The antibody studied here covers a mostly nonpolar surface of shikimate kinase from Amycolatopsis, built from several helices and the loops beside them, with charged residues scattered among the greasy ones. The enzyme phosphorylates shikimate on the route to the aromatic amino acids, and the chain shown may be only one domain of it. The binder is an antibody Fv, with a heavy chain variable domain (HC) and a light chain variable domain (LC). Every structure, contact and outcome below is computed by a structure prediction model that scores the interface; none is measured.

Target sequence: MTWDPFGTLHQALWIGGAPWTGKSTVARLLAERHGLTTYHHDDRARPGNPLPDDLPVGDQLTVMMAEFGNRFRCAVDDLRALTSPRPILAEGRGLRPELVAPLVDSPGRMVVLVPTELFRQHQLRHRPDGPAIPEQRTRLTRDRMLAAHAVRAARDLGIRVIEIDGKLDPAGVTDVVAEHFHAYLDFEVSER
Starting binder sequence: VH: EVQLVESGGGLVQPGGSLRLSCAASGFTFDQAFIHWVRQSPGKGLEWVARIYVLVDVTRYADSVKGRFTISADTSKNTAYLQMNSLRAEDTAIYYCSREYFIPLIRFDYWGQGTLVTVSS VL: DIQMTQSPILLSASVGDRVTITCRASQDVYKALAWYQQRTNGSPRLLIYSASNLQSGVPSRFSGSRSGTDFTLTISSLQPEDEADYYCQQALGLTVTFGAGTKVEIK

Structure prediction before any mutation:
Amino acid sequence: MTWDPFGTLHQALWIGGAPWTGKSTVARLLAERHGLTTYHHDDRARPGNPLPDDLPVGDQLTVMMAEFGNRFRCAVDDLRALTSPRPILAEGRGLRPELVAPLVDSPGRMVVLVPTELFRQHQLRHRPDGPAIPEQRTRLTRDRMLAAHAVRAARDLGIRVIEIDGKLDPAGVTDVVAEHFHAYLDFEVSER
Amino acid sequence: EVQLVESGGGLVQPGGSLRLSCAASGFTFDQAFIHWVRQSPGKGLEWVARIYVLVDVTRYADSVKGRFTISADTSKNTAYLQMNSLRAEDTAIYYCSREYFIPLIRFDYWGQGTLVTVSS
Amino acid sequence: DIQMTQSPILLSASVGDRVTITCRASQDVYKALAWYQQRTNGSPRLLIYSASNLQSGVPSRFSGSRSGTDFTLTISSLQPEDEADYYCQQALGLTVTFGAGTKVEIK
């Protein structure tokens, strides 16, 4: 098919979700275990337009939704240009269920990682920069709302949501994600 | 105000071709999916095709695959359905519809439809 | 290949009646199901999305529910303007499938 000439988008595996879940570490560990190539969407995005923290949260969400769309187009263009004998593992908070679902043959190709609220509060209290200032609180509220919308969309679409509570280390979380993707990771070459 | 206006329907002979247009306004065109859905006389709704405008990814029902092509021109906020090798069973009212993906709301706006008649 | 089996094909009821239309998916579609109304000579109108969410502007007498792969549209008190065809629709994954439709008639 001309829009997926190497099959890379069709075969991709997707990790979305919120900050403070260890998505990049989980993706790296999973890729090391299974010989996969990773695509780190958040690292590839150019800095977006600065958002004043004093804007109402609704206005900031509107701007961010447009930016997520633009960045997702770049991710799709990057992935469709790559060749790989194994699925590429794409991760990033901008890889939203609503954007990914139309590209996949099964909700099993995506997982969403989010912190429990208790774990989120723990991470906020132990920030290296100290307690959040008022401008940062608007951004944190916006990010929480974006994560909640992603969770709702994922559940409506049958995409698994994994809540991170800190009880598992990154290797343990990677075990859970590997189990979720197992049908795509254990596929024998001769079956194709 | 969201609007979708279909045009290009008409009478065509079997084996012929026709191009439908869906002119869109009132929303950000490349943040939506555009669908074509048809309804034959006395029958229900049948999905025909989808375009993911943002990334130019297309899908088709098996009944039209290889004969129909959906496309979009973002400079004109217009989607098209190119219909080739038309058959009598393609006779239907053709609707275009929007599916907005953030927030995810299904076919929340529909056009008025345009009639395609394939007859000798 | 997801089939949507909708029943009944025809339903005749009086104003004020509680009306229930069902739709069964051939496999799990989670909450990726919507309901549409189509009045005679009209375009389809979205009523319910994500199985149970009422679309803006739709009267509260309409509701949707899910039990596994079984989905229900309910009109709590049928009104004359509710005479129409009703369709369920799944949009999970790569294709879209509609049910065959239910015609609701007023006695």

Residues are numbered sequentially along each chain. In the starting design, HC covers most of the surface. Phe33 in CDR-H1 and Arg50 and Tyr52 in CDR-H2 meet target Pro102, and the side chains of Arg50 and Tyr52 also hydrogen-bond to the backbone of target Pro102 and Leu99 respectively. Further along CDR-H2, Leu54 and Val55 lie on the helix carrying target Gly69, Arg73 and Val76, while Val57 rests against target Trp3 and Leu103. In CDR-H3, Phe101 and Ile102 reach target Leu99, and Ile102 also meets Met65. LC holds the other edge, around target Asp156 and Leu157, with Leu94 against Val104 and Asp105. Each variant below is compared with the working design, the best found up to that point.

One variant combines three edits: HC Phe101 to Trp and HC Ile105 to Ser, both in CDR-H3, and LC Leu94 to Tyr in CDR-L3. It ranks better than the starting design and becomes the working design. Phe101 packs against target Leu99; Trp101 sits against Met65 instead. LC Tyr94 keeps Leu94's contacts with target Val104 and Asp105 and adds packing and a hydrogen bond to His10. HC105 has no steady target contact before or after. Tyrosine's polar hydroxyl, which leucine lacks, probably allows the new hydrogen bond, but the three edits arrive together and the gain cannot be assigned to one.

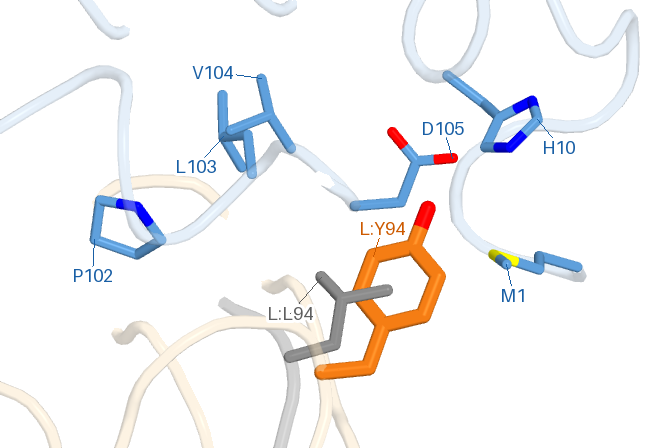
LC Leu94 to Tyr beside target His10, Val104 and Asp105, with the old side chain in gray, the new one in orange and the target's residues in blue. Each close-up shows one of several predicted models, with close polar atoms joined by dashes; the discussion ignores those that don't recur across predictions.

HC Val57 to Pro is a single edit in CDR-H2. It is predicted to bind far more weakly, so the working design stands. Val57 lies against target Trp3 and Leu103, between neighbors that also touch the target. For the proline variant the model finds no dependable placement, so there are no new contacts to read. Proline is nonpolar too, so the likelier problem is its rigid ring, which restricts the backbone.

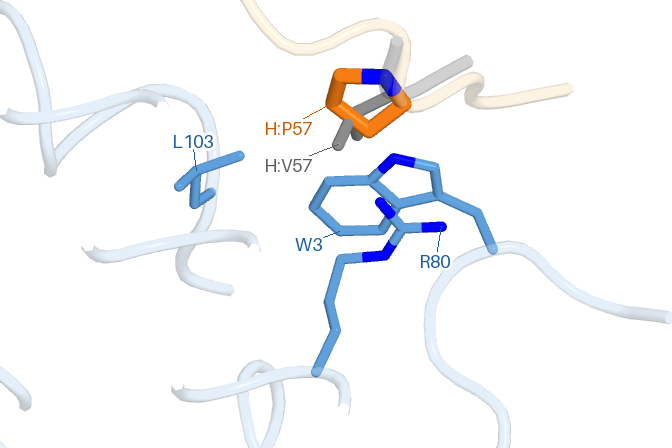
HC Val57 to Pro, drawn with target Trp3, Arg80 and Leu103.

On the light chain, Asn53 to Pro changes a CDR-L2 residue. The variant ranks worse and is set aside. Neither Asn53 nor Pro53 has a steady contact with the target, so the contacts do not explain the loss. Proline's stiffness may disturb the loop, which also carries LC Ser50, a hydrogen-bonding partner of target Asp156.

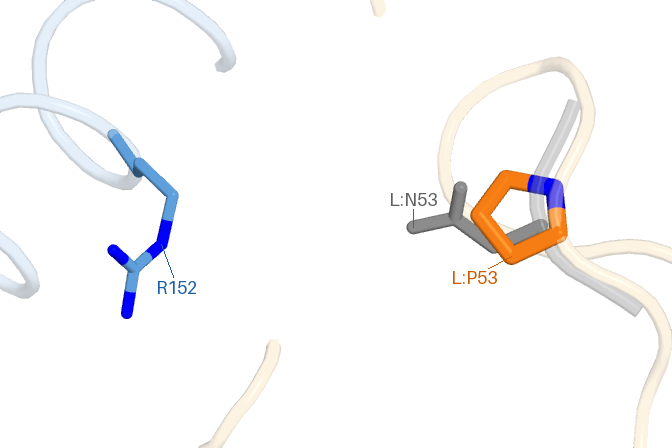
LC Asn53 to Pro, drawn with target Arg152.

Another variant carries HC Arg50 to Leu and HC Val57 to Trp in CDR-H2, together with HC Trp101 to Tyr in CDR-H3. The predicted effect is strongly negative, and the working design is kept. There, Arg50 hydrogen-bonds to the backbone of target Pro102, Val57 covers Trp3 and Leu103, and Trp101 rests on Met65. The model gives no trustworthy pose for the variant. Leucine has no polar group to replace arginine's hydrogen bond, which may contribute, but the edits cannot be separated here.

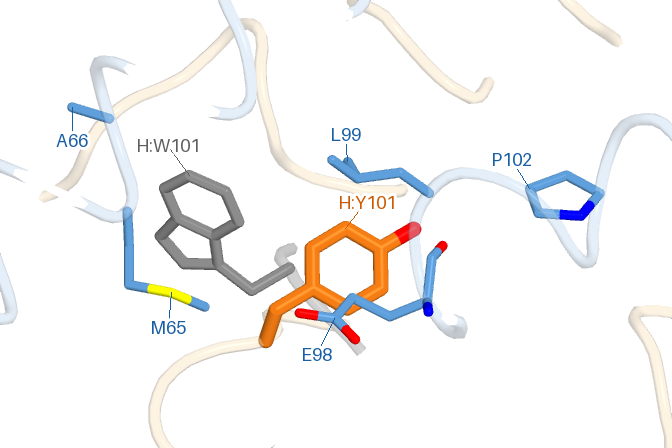
HC Trp101 to Tyr, drawn with target Met65, Ala66, Glu98, Leu99 and Pro102.

HC Phe33 to Val, HC Leu54 to Asp and LC Lys31 to Gly are tried together, in CDR-H1, CDR-H2 and CDR-L1. This variant is predicted to bind far more weakly and is not carried forward. In the working design Phe33 meets target Pro102, Leu54 lies on Gly69 and Arg73, and Lys31 forms a salt bridge with Asp156 as well as a backbone hydrogen bond. Once more no confident arrangement emerges. Glycine has no side chain with which to keep the salt bridge, a plausible part of the loss, though its share is unknown.

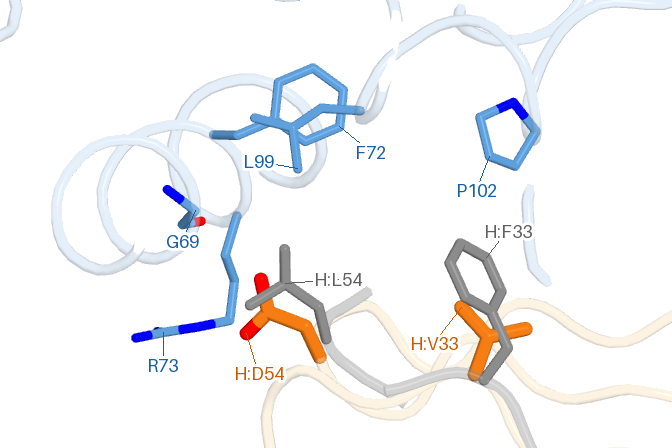
HC Leu54 to Asp and HC Phe33 to Val, with the variant laid onto the earlier design's pose, near target Gly69, Phe72, Arg73, Leu99 and Pro102.

HC Phe33 to Ile is tested alone. It ranks better, and Ile33 joins the working design. Both side chains pack against target Pro102, so the listed contacts do not account for the gain. Perhaps the smaller, still nonpolar isoleucine simply fits this spot better than the aromatic ring.

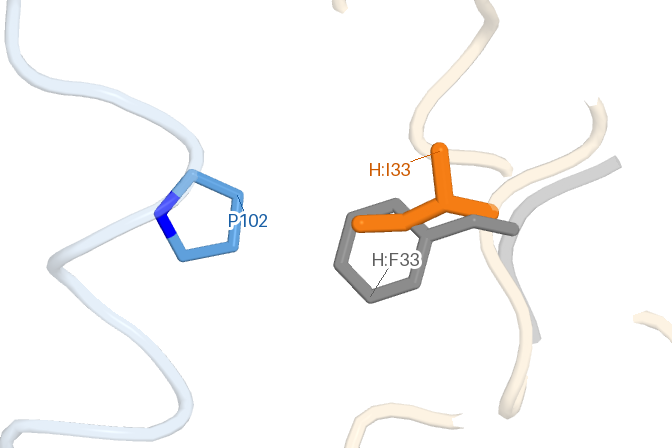
HC Phe33 to Ile beside target Pro102.

The following variant joins HC Gln31 to Asn in CDR-H1 with HC Pro103 to Arg and HC Arg106 to Pro in CDR-H3. Its predicted effect is positive, and all three edits are carried forward. Yet none of the new residues has a steady target contact; Gln31 had only grazed Ala66. Elsewhere, LC Leu92 moves its packing from target Leu157 to Pro107. These contacts do not explain the improvement, nor do they show which edit matters.

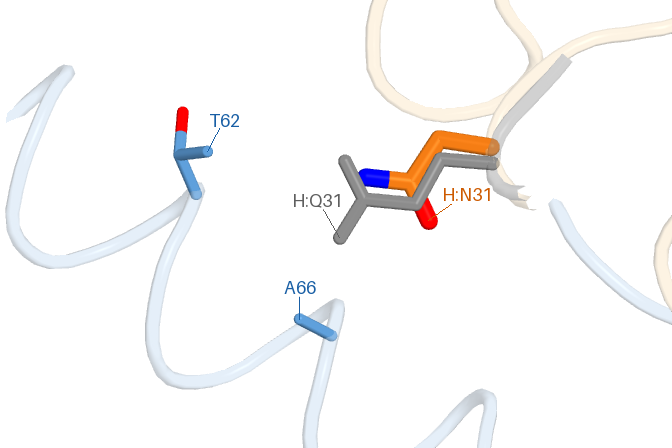
HC Gln31 to Asn, drawn with target Thr62 and Ala66.

LC Tyr94 to His revisits CDR-L3. The result is neutral, and the working design keeps Tyr94. Tyrosine's hydrogen bond to target His10 disappears, along with its packing on His10 and Val104, leaving His94 a light touch on Asp105. LC Tyr30 also loses target Pro107. The model apparently gives little net value to the contacts Tyr94 makes.

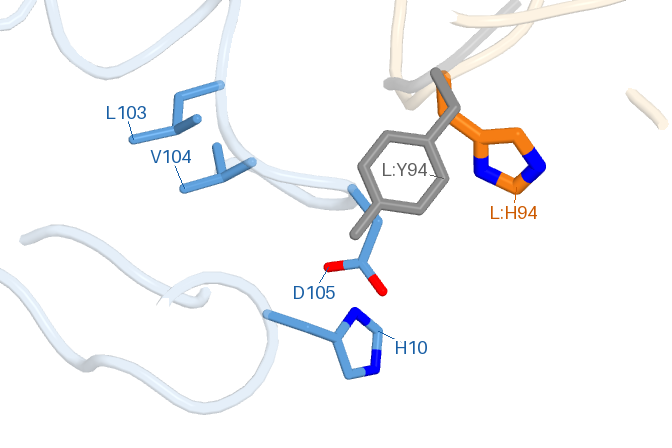
LC Tyr94 to His, drawn with target His10, Leu103, Val104 and Asp105.

HC Ile102 to Glu places a charge in CDR-H3. The variant ranks worse and is dropped. Ile102 packs against target Met65, whereas Glu102 only brushes His149. New contacts from HC Tyr52 to Phe72 and from HC Trp101 to Glu98 do not make up the difference. A charged side chain is probably a poor substitute for a nonpolar one beside methionine.

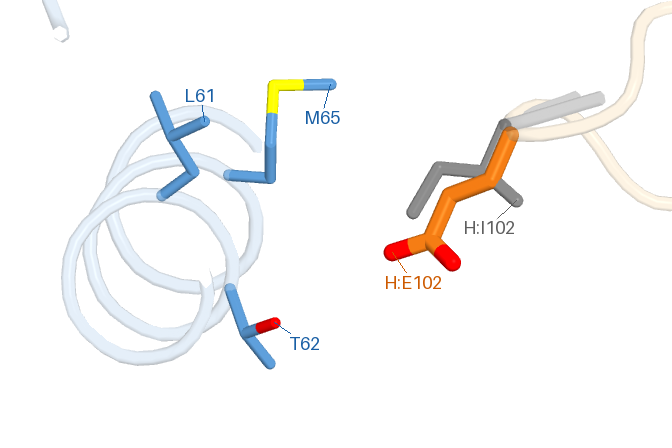
HC Ile102 to Glu, drawn with target Leu61, Thr62 and Met65.

LC Gly93 to Tyr puts a large side chain where there was none. Its predicted effect is about nil, so the working design does not change. Gly93 merely grazes target Val104 and Asp105; Tyr93 packs against those two plus Ala101, Ser106, Pro107 and Leu157, and its side chain hydrogen-bonds to the backbone of Leu157. Meanwhile, HC Thr58 loses its side-chain hydrogen bond to target Trp3, and LC Leu92 swaps Pro107 for Leu157. Costs elsewhere may offset the added contact.

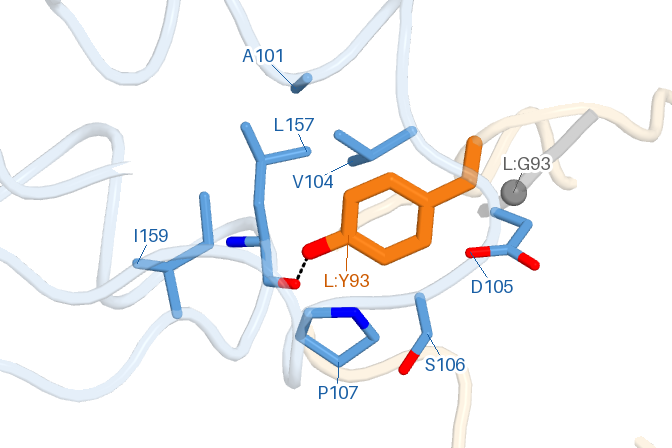
LC Gly93 to Tyr among target Ala101, Val104, Asp105, Ser106, Pro107, Leu157 and Ile159.

HC Val57 to Leu, LC Ser50 to Val and LC Tyr94 to Val form a variant spanning both chains. It is predicted to bind more weakly and goes no further. Leu57 retains valine's contacts with target Trp3 and Leu103, although the backbone hydrogen bonds nearby rearrange: HC Val55 gives up Arg80 for Trp3, and HC Thr58 loses Trp3. LC Val50 still touches Asp156 but loses serine's hydrogen bond, and LC Val94 keeps just a faint contact with Val104. Valine's nonpolar side chain cannot hydrogen-bond to Asp156, one possible cause among three edits.

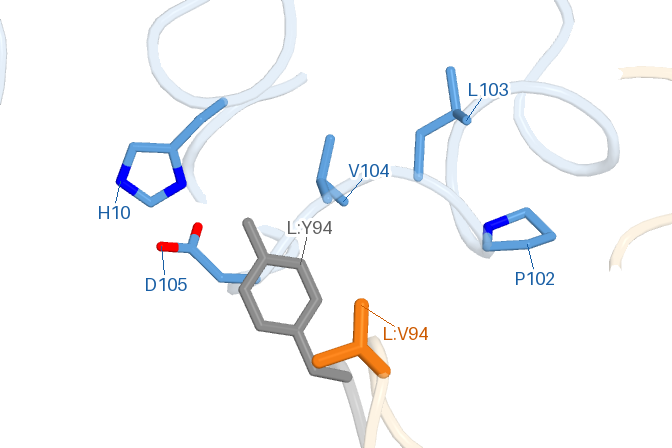
LC Tyr94 to Val, drawn with target His10, Pro102, Leu103, Val104 and Asp105.

HC Arg50 to Ile isolates one CDR-H2 position. This variant ranks worse, and Arg50 stays. Arginine's side chain hydrogen-bonds to the backbone of target Pro102; Ile50 has no steady target contact. On LC, Leu92 loses Pro107 and Tyr94 loses its packing on His10. Isoleucine has no polar group to make the hydrogen bond, which is the likeliest reason for the drop.

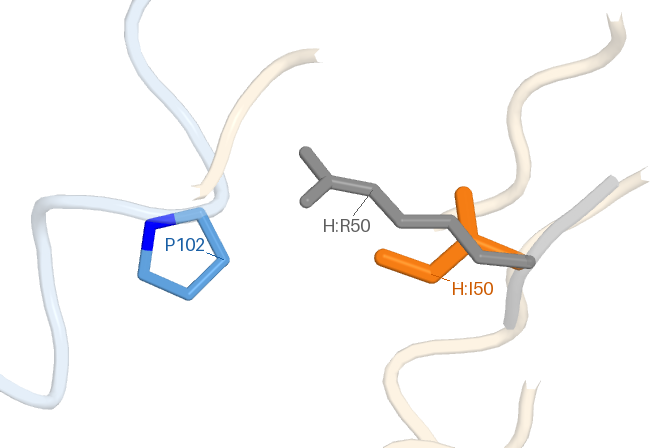
HC Arg50 to Ile beside target Pro102.

LC Tyr94 to Thr shortens the CDR-L3 side chain. The variant comes out level with the working design, which is retained. Thr94 loses the hydrogen bond and packing at target His10 and only skims Val104 and Asp105, while HC Thr58 loses its side-chain hydrogen bond to Trp3. As with histidine, giving up tyrosine's contacts seems to cost little in the model.

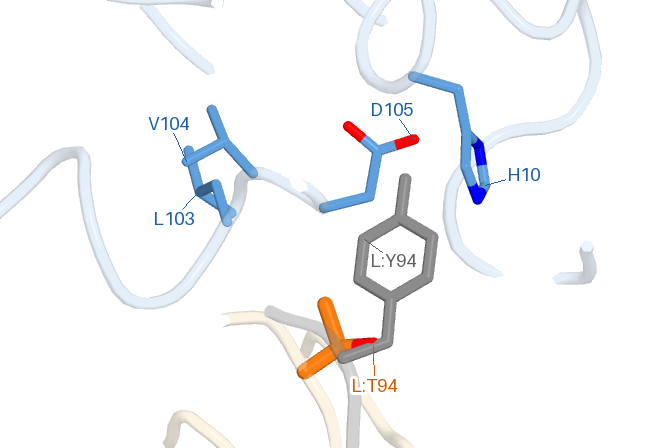
LC Tyr94 to Thr, drawn with target His10, Leu103, Val104 and Asp105.

Three CDR-H2 edits come together in HC Arg50 to Tyr, HC Tyr52 to Val and HC Asp56 to Leu. The variant ranks far worse and is rejected. Tyr50 still hydrogen-bonds to the backbone of target Pro102, and residue 56 only grazes Trp3 either way. Val52 keeps Pro102 but loses Leu103 and the hydrogen bond to the backbone of Leu99. Valine cannot make that bond, so position 52 is a reasonable suspect, though not an isolated one.

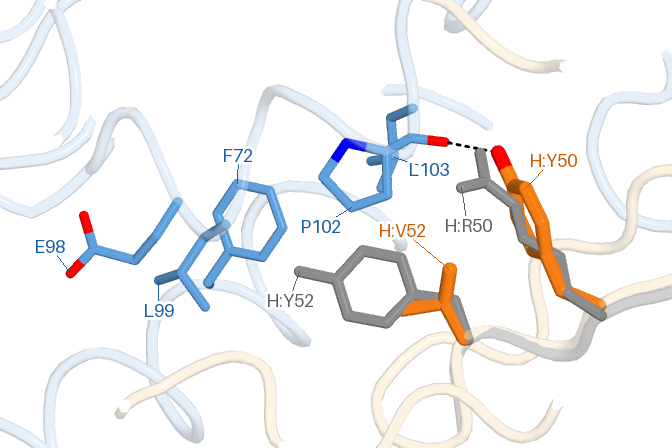
HC Tyr52 to Val and HC Arg50 to Tyr, drawn with target Phe72, Glu98, Leu99, Pro102 and Leu103.

HC Val57 to Phe, HC Trp101 to Leu and LC Tyr94 to Leu make up a further variant. The outcome is neutral, and the working design remains in place. Phe57 still covers target Trp3 and Leu103. Leu101 gives up Trp101's packing on Met65, Gly69 and Leu99 for light touches on Glu98, Leu99 and Pro102. Leu94 loses His10 but rests against Leu103, Val104 and Asp105. All three replacements are nonpolar, which may be why this surface tolerates them together; small gains and losses could also be canceling.

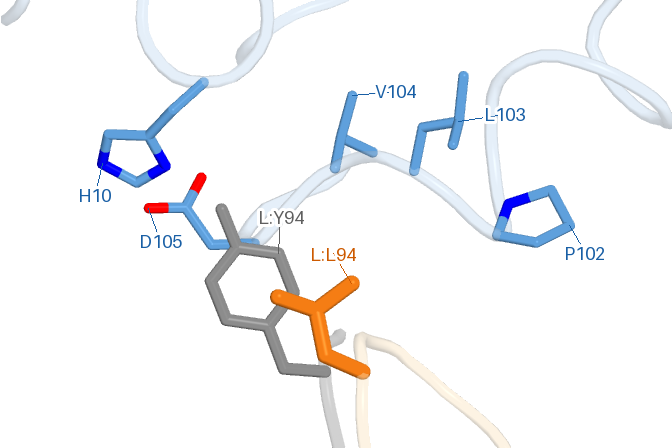
LC Tyr94 to Leu, drawn with target His10, Pro102, Leu103, Val104 and Asp105.

The best design overall is therefore the one reached with HC Asn31, Arg103 and Pro106, which also carries HC Ile33, Trp101 and Ser105 and LC Tyr94. It ranks far better than the starting design, and its predicted interface is confident.

Best binder sequence: VH: EVQLVESGGGLVQPGGSLRLSCAASGFTFDNAIIHWVRQSPGKGLEWVARIYVLVDVTRYADSVKGRFTISADTSKNTAYLQMNSLRAEDTAIYYCSREYWIRLSPFDYWGQGTLVTVSS VL: DIQMTQSPILLSASVGDRVTITCRASQDVYKALAWYQQRTNGSPRLLIYSASNLQSGVPSRFSGSRSGTDFTLTISSLQPEDEADYYCQQALGYTVTFGAGTKVEIK

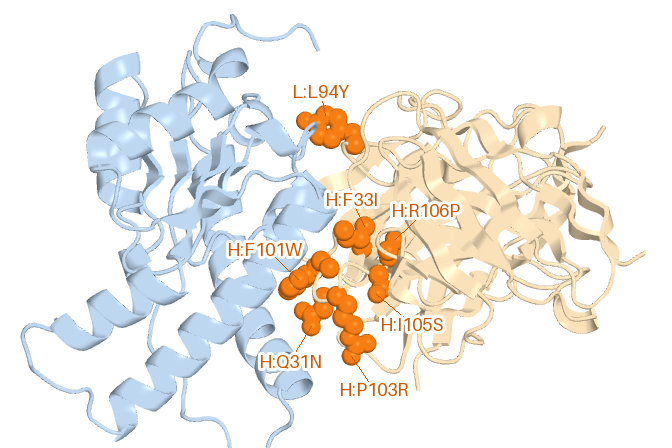
The whole complex, with the target in pale blue, the binder in pale orange and the side chains that differ from the start shown as orange spheres.

For this target, the predictions favor a heavy chain that combines nonpolar packing with a few well-placed hydrogen bonds. HC33 favors isoleucine over phenylalanine against Pro102. HC50 needs a side chain that can hydrogen-bond to the backbone of Pro102: isoleucine alone is worse, and although tyrosine keeps the bond, it appears only in a failed combination. Tyr52 looks valuable for its bond to the backbone of Leu99, but that evidence also comes from combined edits. HC57 wants a nonpolar residue against Trp3 and Leu103, and proline is to be avoided. HC102 should stay nonpolar near Met65, not become glutamate. Trp101 belongs to the best design, though its own contribution is unproven.

On the light chain, Lys31 and Ser50 both engage Asp156 and are sensible to keep, with the doubt that each was changed only alongside other edits. LC53 should not be proline. LC94 is permissive: tyrosine, histidine and threonine rank alike. LC93 teaches a broader caution, since a tyrosine there adds many contacts without any predicted gain. Contact counts alone are a poor guide, and some of the improvement comes from edits that never steadily touch the target.